# Side-chain substitutions in a minibinder against a rhodanese-like protein

The starting design is a 63-residue minibinder modelled against a rhodanese-like domain-containing protein from Sporichthya.

Target sequence: MTVTAVSPCLGFDLDAPVLSLSRSALLEAQARGAVVLDTRDAERFAAGHWPGSVNIALDGPFALQATLAFCGNAEIALICDPGTEVEARNQLGGLGLHRVCGVLAGGLGPLDAHRLVTGLANESARTA

Starting design: SRRVRLGNRVYPEEEFLRMAREKYRRDPSFKERLERIRDFPIVSEEEKELARLQLEAVEEVAQ

Computed backbone of the complex, before any changes:
Amino acid sequence: MTVTAVSPCLGFDLDAPVLSLSRSALLEAQARGAVVLDTRDAERFAAGHWPGSVNIALDGPFALQATLAFCGNAEIALICDPGTEVEARNQLGGLGLHRVCGVLAGGLGPLDAHRLVTGLANESARTA
Amino acid sequence: SRRVRLGNRVYPEEEFLRMAREKYRRDPSFKERLERIRDFPIVSEEEKELARLQLEAVEEVAQ
């Protein structure tokens, strides 16, 4: 070991695009154990969300909530409002959560309705 | 007793601090993550204050 690993502020390229995931790629990530993190507000999450996803609103206390929710080696796949993907990835990366494998291309839309579930995060997390 | 709001949830302060101590014991990198939050450019001062409260509790058990 050469140098004491000081808390790295950001160990990644802040300007890099976030890899877009197709619906099938998101399912594959979820199947291998990635947590699907939905960063939309709680009201829209409750109205319809990806089964098994976790909600932490980007416009709330996102950094502290993510810090409490995840271990440092968690693999994360994102669902975001379009245009917020880089900010979400960068906040997670700043916390040391570097394993963001991508973001659902275009966010959730009307064509996803058949696969979405309703309910608060607690209720959805219990349902298999 | 004092109450703390984090997002949509409200906790007694002692529970909020206990959560931090427990998280730290299971995942020591949690302390580093709390320290990083103070440097985030878009985090509100209210969220930073909550992180400072948890960091203080973690530092007490890290001694």

The binder covers a largely hydrophobic, helical patch that includes target Ala63, Leu64, Thr67, Leu68 and Leu95. Its second helix supplies Phe30, Arg33, Arg36 and Ile37, while its first strand, other helices and a loop add surrounding contacts. Residues belong to the binder unless marked as the target's. All structures and binding effects described here are computed predictions, not measurements.

1. Arg33Trp replaces a helix 2 arginine that rests against target Thr67 and Leu95 and hydrogen-bonds to the backbone of target Phe70. The mutant's predicted affinity sinks far below that of the parent sequence, the best design so far. No reliable complex emerges; a rigid indole probably cannot reproduce arginine's combination of reach and hydrogen bonding.

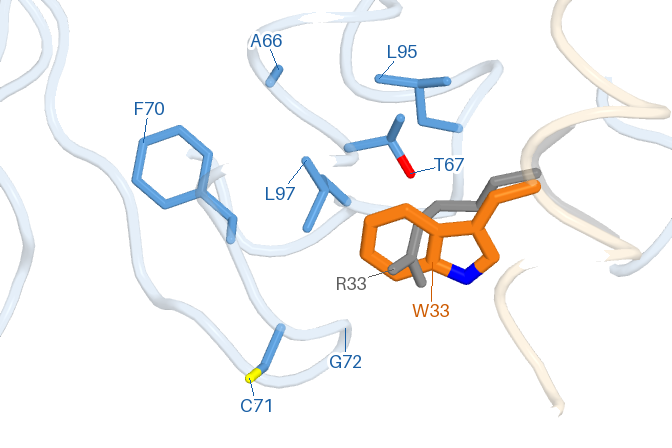
Arg33Trp, with the old side chain gray, the new one orange, and target residues including Thr67, Phe70 and Leu95 blue. Throughout, dashed lines are the polar contacts of just the one model drawn; the text goes by what most predictions agree on, which may be fewer bonds.

2. Arg36Thr is paired with Gln54Val in helix 3. Arg36 hydrogen-bonds to the backbone of target Gly94 and lies against target Leu95, while Gln54 grazes target Leu64 and Leu68. The computed outcome is a large loss, with no dependable placement. Threonine may be too short to reach that backbone, though either substitution could be responsible.

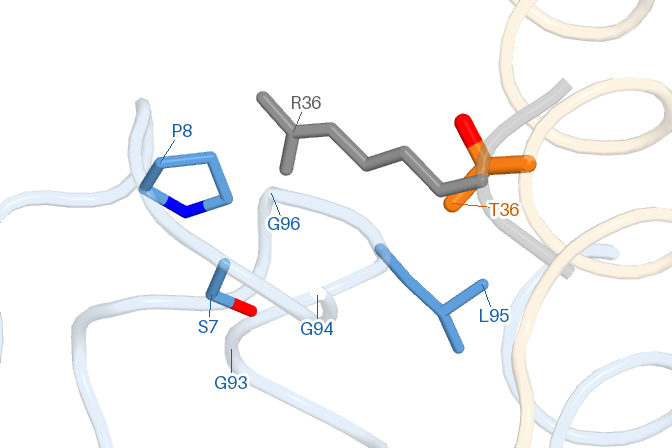
Arg36Thr beside target Gly94 and Leu95.

3. Arg33Ile exchanges the arginine bonded to target Phe70, and Ala51Phe enlarges a helix 3 residue at the edge of target Leu64. The change is predicted to hurt binding severely and leaves the binder's position uncertain. Isoleucine's side chain cannot hydrogen-bond, which may matter, but the phenylalanine is a second suspect.

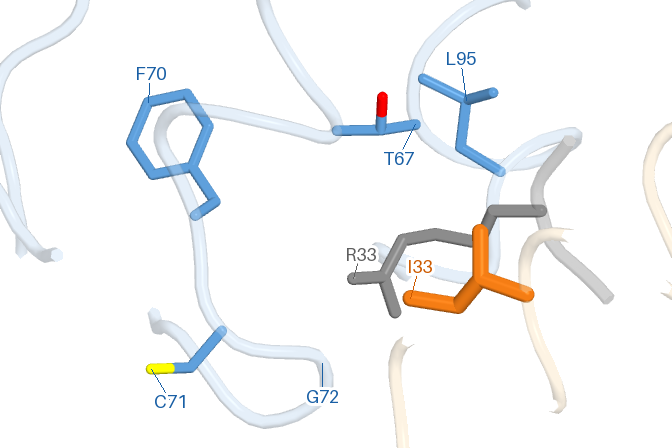
Arg33Ile beside target Thr67, Phe70 and Leu95.

4. Glu47Val alters a helix 3 residue that contacts target Pro61 and Leu64 and hydrogen-bonds to the backbone of target Ala63 and Leu64. Predicted affinity stays about level, and the parent sequence is retained. Valine keeps only target Pro61, and Phe40 loses target Ala63. Perhaps glutamate's hydrogen bonds only just repay the cost of taking its charge out of water.

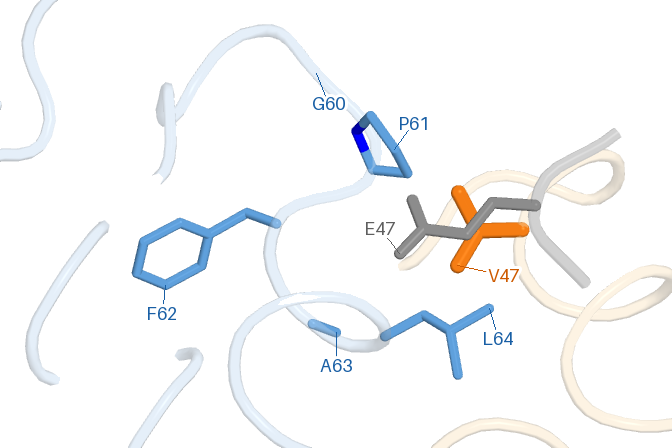
Glu47Val beside target Pro61, Ala63 and Leu64.

5. Leu6Phe changes a strand 1 residue lying on target Pro61, Leu64 and Gln65, and Glu22Ser changes a helix 1 residue with no lasting target contact. The modelled result is an improvement, and both enter the parent sequence. Phe6 keeps leucine's partners and adds target Leu68, although Phe40 loses target Ala63. Broader hydrophobic coverage is the likely reason, but the substitutions are not tested apart.

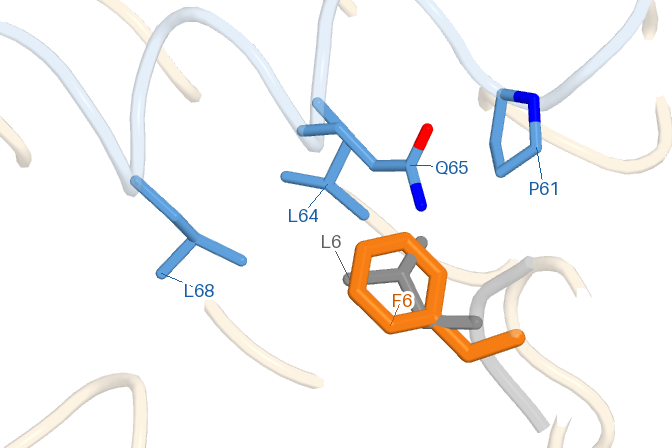
Leu6Phe beside target Pro61, Leu64, Gln65 and Leu68.

6. Phe40Arg, Glu47Asp and Leu50Gln come together. Loop residue Phe40 sits against target Gln91 and Gly94, Glu47 bonds to the target backbone, and Leu50 in helix 3 brushes target Leu64. The combination is expected to weaken binding greatly, and no clear arrangement is found. Making two hydrophobic positions polar while shortening the acid may remove too much packing.

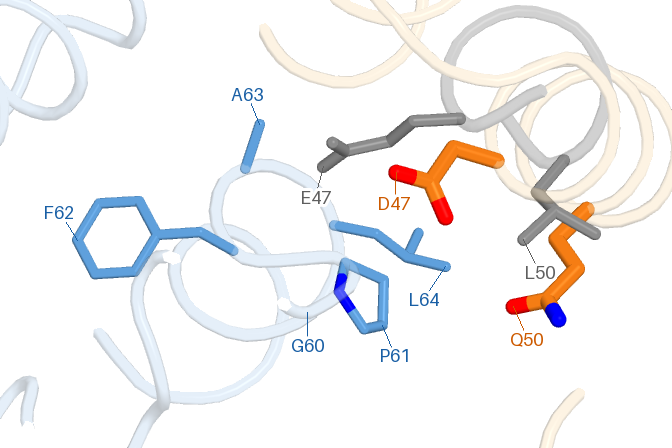
Glu47Asp and Leu50Gln beside target Pro61, Ala63 and Leu64.

7. Phe40Met alone replaces the ring next to target Gln91 and Gly94. Predicted affinity rises above that of the parent sequence, and the substitution is kept. Met40 contacts target Gln91 and Leu95, and Ile42 gains target Glu87. A flexible hydrophobic chain may let the loop settle more closely.

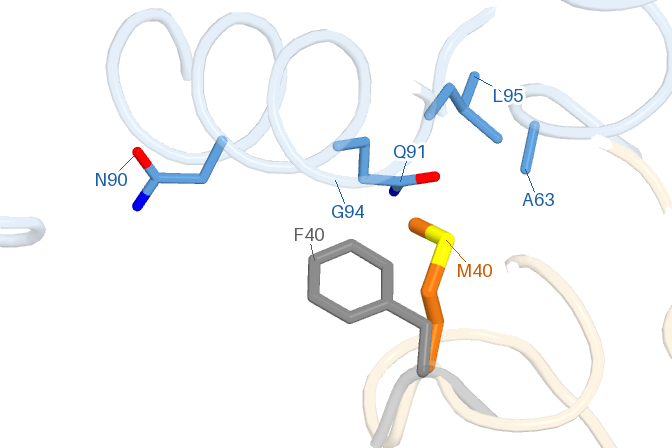
Phe40Met beside target Gln91, Gly94 and Leu95.

8. Asp27Glu, Glu47Phe and Leu50Met alter, respectively, a loop residue skimming target Phe70 to Gly72, the backbone-bonding glutamate, and a light contact with target Leu64. The predicted outcome is a large loss. Glu27 gains a backbone hydrogen bond at target Gly72, but Phe47 rests on target Gly60 and Pro61 without glutamate's bonds, and Met40 leaves target Leu95. Since valine is tolerated at position 47, ring bulk is a likelier cause than the missing bonds alone, though nothing is isolated.

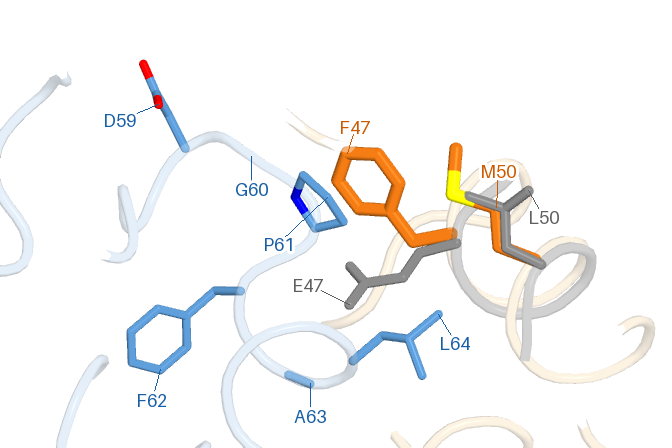
Glu47Phe and Leu50Met beside target Gly60, Pro61 and Leu64.

9. Phe6Gly removes the ring spanning target Pro61, Leu64, Gln65 and Leu68. The change sharply hurts computed binding. Glycine scarcely reaches target Pro61 and Gln65, and new contacts from Phe16 and Leu50 to target Leu64 do not compensate. The ring's packing appears important, although glycine may also loosen the strand.

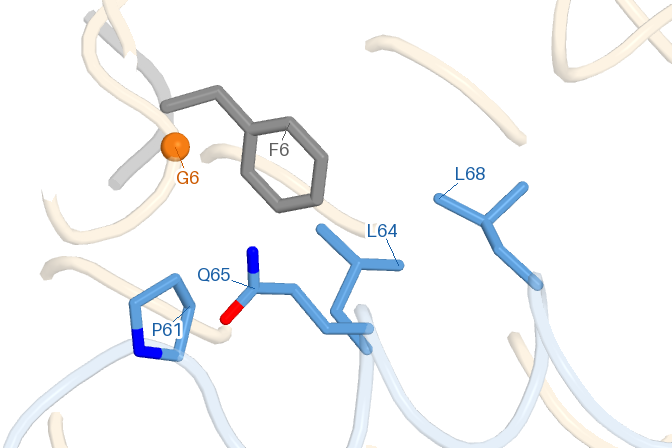
Phe6Gly beside target Pro61, Leu64, Gln65 and Leu68.

10. Phe16Asp in helix 1 and Leu34Phe in helix 2 change residues on the fringe of target Leu64, while Ile42Val trims a loop contact with target Glu87 and Gln91. Modelled affinity falls far below that of the parent sequence. Asp16 hydrogen-bonds to target Gln65, Phe34 covers target Leu64 and Leu68, and Val42 keeps only target Gln91. Phe6 loses target Leu64, Gln65 and Leu68, suggesting that the newcomers displace a more valuable contact.

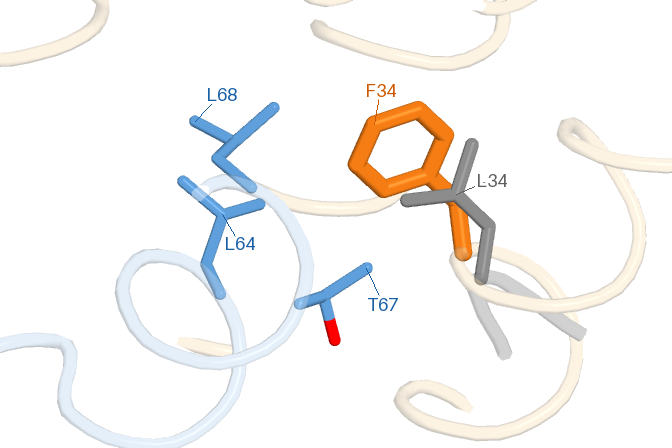
Leu34Phe beside target Leu64, Thr67 and Leu68.

11. Phe30Glu, Ile37Val and Gln54Tyr are combined. Phe30 lies on target Thr67 and Leu68, Ile37 nestles among target Ala63, Leu64 and Leu95, and Gln54 is peripheral. The computed result is a large loss of engagement, without a trustworthy complex. A charge and a smaller side chain facing the hydrophobic patch could both contribute.

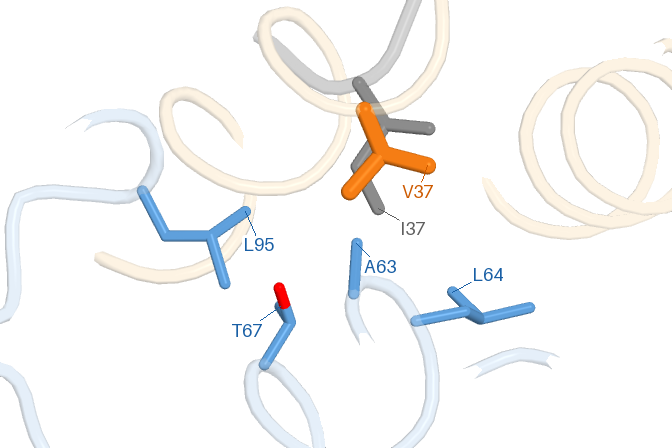
Ile37Val beside target Ala63, Leu64 and Leu95.

12. Phe30Glu, Ile37Leu and Glu47Leu alter the same helix 2 contacts, along with the glutamate bonded to target Ala63 and Leu64. The set is predicted to damage binding badly, and the binder again finds no definite position. The shared Phe30Glu suggests that an acid is unwelcome here, but both mutants also change Ile37.

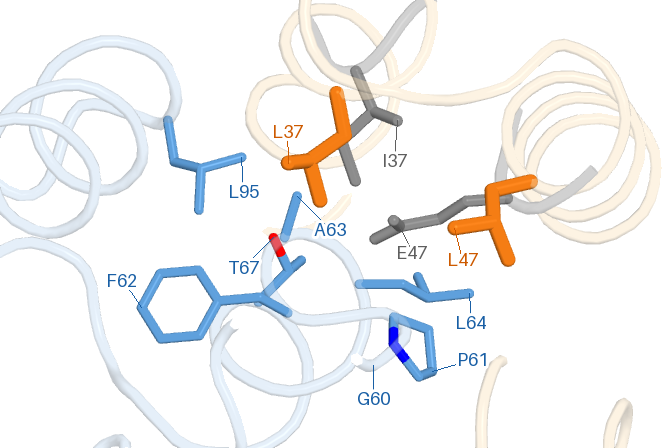
Glu47Leu and Ile37Leu, with the mutant laid onto the earlier design's pose, beside target Pro61, Ala63, Leu64 and Leu95.

13. Phe30Val shrinks the contact with target Thr67 and Leu68, Glu35Arg changes a helix 2 residue without a steady target partner, and Val43Phe enlarges a loop residue just reaching target Ala63 and Gln91. Predicted affinity climbs, and all three join the parent sequence. Phe43 spreads over target Ala63, Gln91, Gly94 and Leu95, partly taking over from Met40, while Val30 keeps target Thr67. Met19 gains target Leu68, and Lys23 loses its bond to target Phe70. Better filling by Phe43 is a plausible but unisolated explanation.

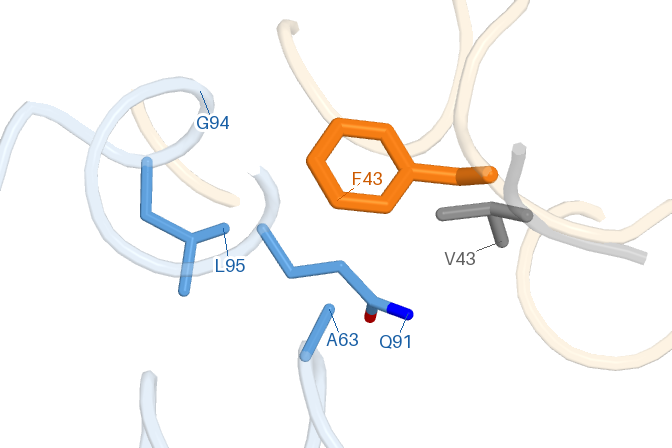
Val43Phe, with the old binder laid onto the new pose, beside target Ala63, Gln91, Gly94 and Leu95.

14. Lys23Met replaces a helix 1 lysine lying against target Leu68, and Ala51Met lengthens the alanine near target Leu64. The expected outcome is a large loss, with no convincing docked structure. Both mutants that enlarge Ala51 fare poorly, hinting at crowding, but each also replaces a basic interface residue.

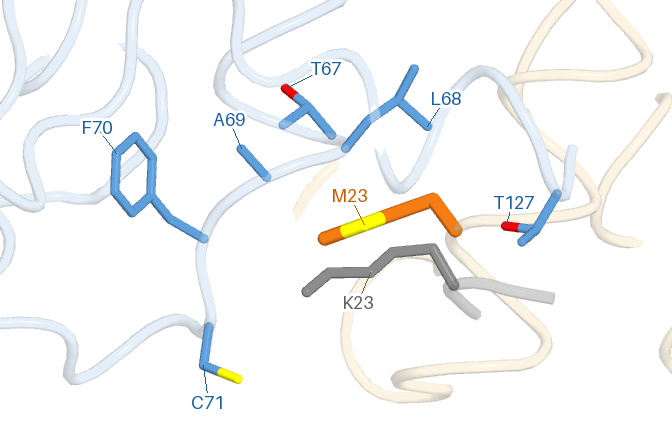
Lys23Met beside target Leu68 and Phe70.

15. Ile37Phe replaces the isoleucine among target Ala63, Leu64 and Leu95, and Gln54Phe replaces a glancing contact with target Leu64 and Leu68. The pair greatly impairs modelled binding. Phe37 retains only target Leu95, the binder shifts, and Phe54 meets target Leu68 as Phe6 and Met19 lose it. The rings probably do not fit the original arrangement.

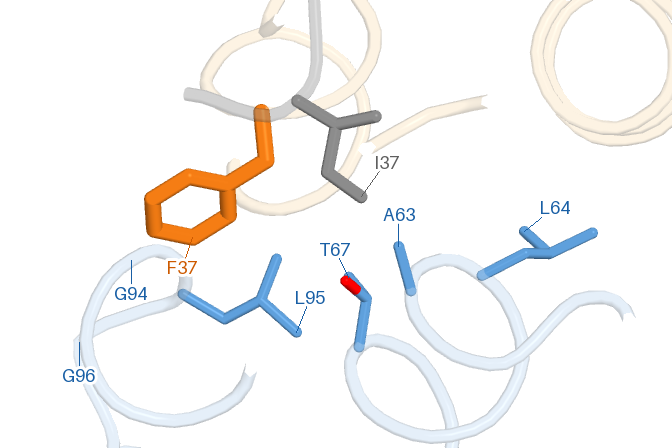
Ile37Phe beside target Ala63, Leu64 and Leu95.

16. Met19Lys changes a helix 1 residue resting on target Leu68. Predicted affinity drops far below that of the parent sequence. Lysine only grazes target Leu68 and Glu123, Phe6 loses target Gln65 and Leu68, and Arg33 loses target Leu97. The charge likely unsettles the hydrophobic cluster around target Leu68.

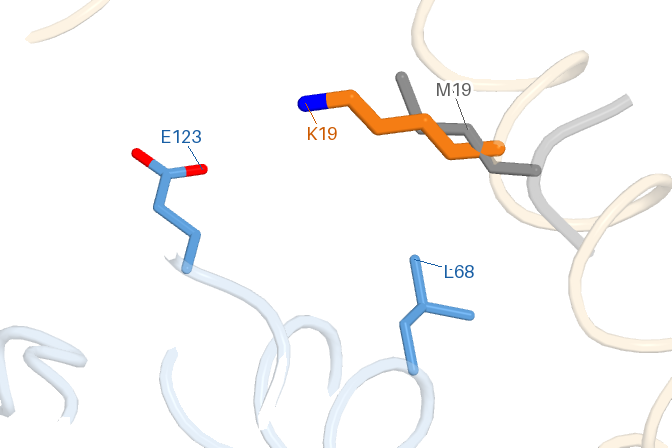
Met19Lys beside target Leu68 and Glu123.

17. Ala20Phe enlarges a helix 1 residue in faint contact with target Leu68. The computed outcome is a large loss, even though the ring lies against target Leu64 and Leu68. The contacts do not explain this result.

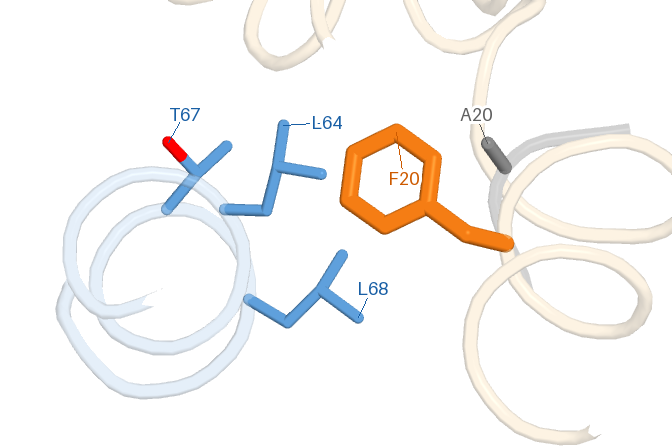
Ala20Phe, with the old binder laid onto the new pose, beside target Leu64, Thr67 and Leu68.

The best design is mutant 13, which carries Leu6Phe, Glu22Ser, Phe30Val, Glu35Arg, Phe40Met and Val43Phe. It is predicted to bind far better than the starting design, and its confidently modelled interface also includes a salt bridge from Arg9 to target Glu123.

Final design: SRRVRFGNRVYPEEEFLRMARSKYRRDPSVKERLRRIRDMPIFSEEEKELARLQLEAVEEVAQ

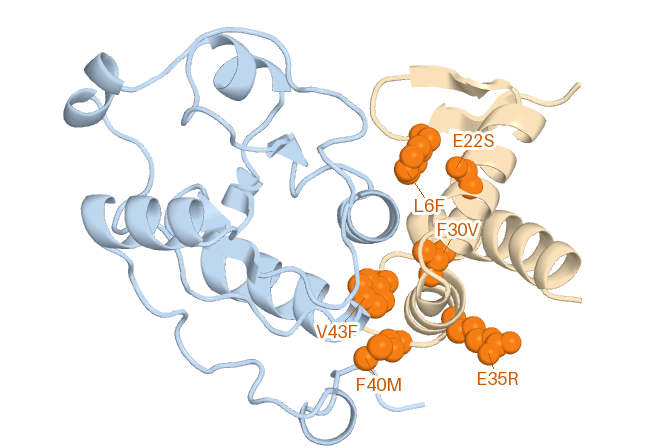
The final complex, with the target pale blue, the binder pale orange, and side chains that differ from the start as orange spheres.

For this target, the predictions favor closely fitted hydrophobic side chains: an aromatic ring at position 6 and methionine at 19 around target Leu68, isoleucine at 37 between target Leu64 and Leu95, and methionine at 40 with phenylalanine at 43 near target Gly94. Valine suffices at 30 in that setting. They also favor arginine at 33, and less certainly at 36, to reach the target backbone, whereas position 47 accepts glutamate or, in the starting design, valine.

The predictions argue against glycine at 6, lysine at 19, phenylalanine at 20 and tryptophan at 33. Combined substitutions cast more tentative doubt on an acid at 30, on extra bulk at 37, 47, 51 or 54, and on new contacts made at the expense of Phe6.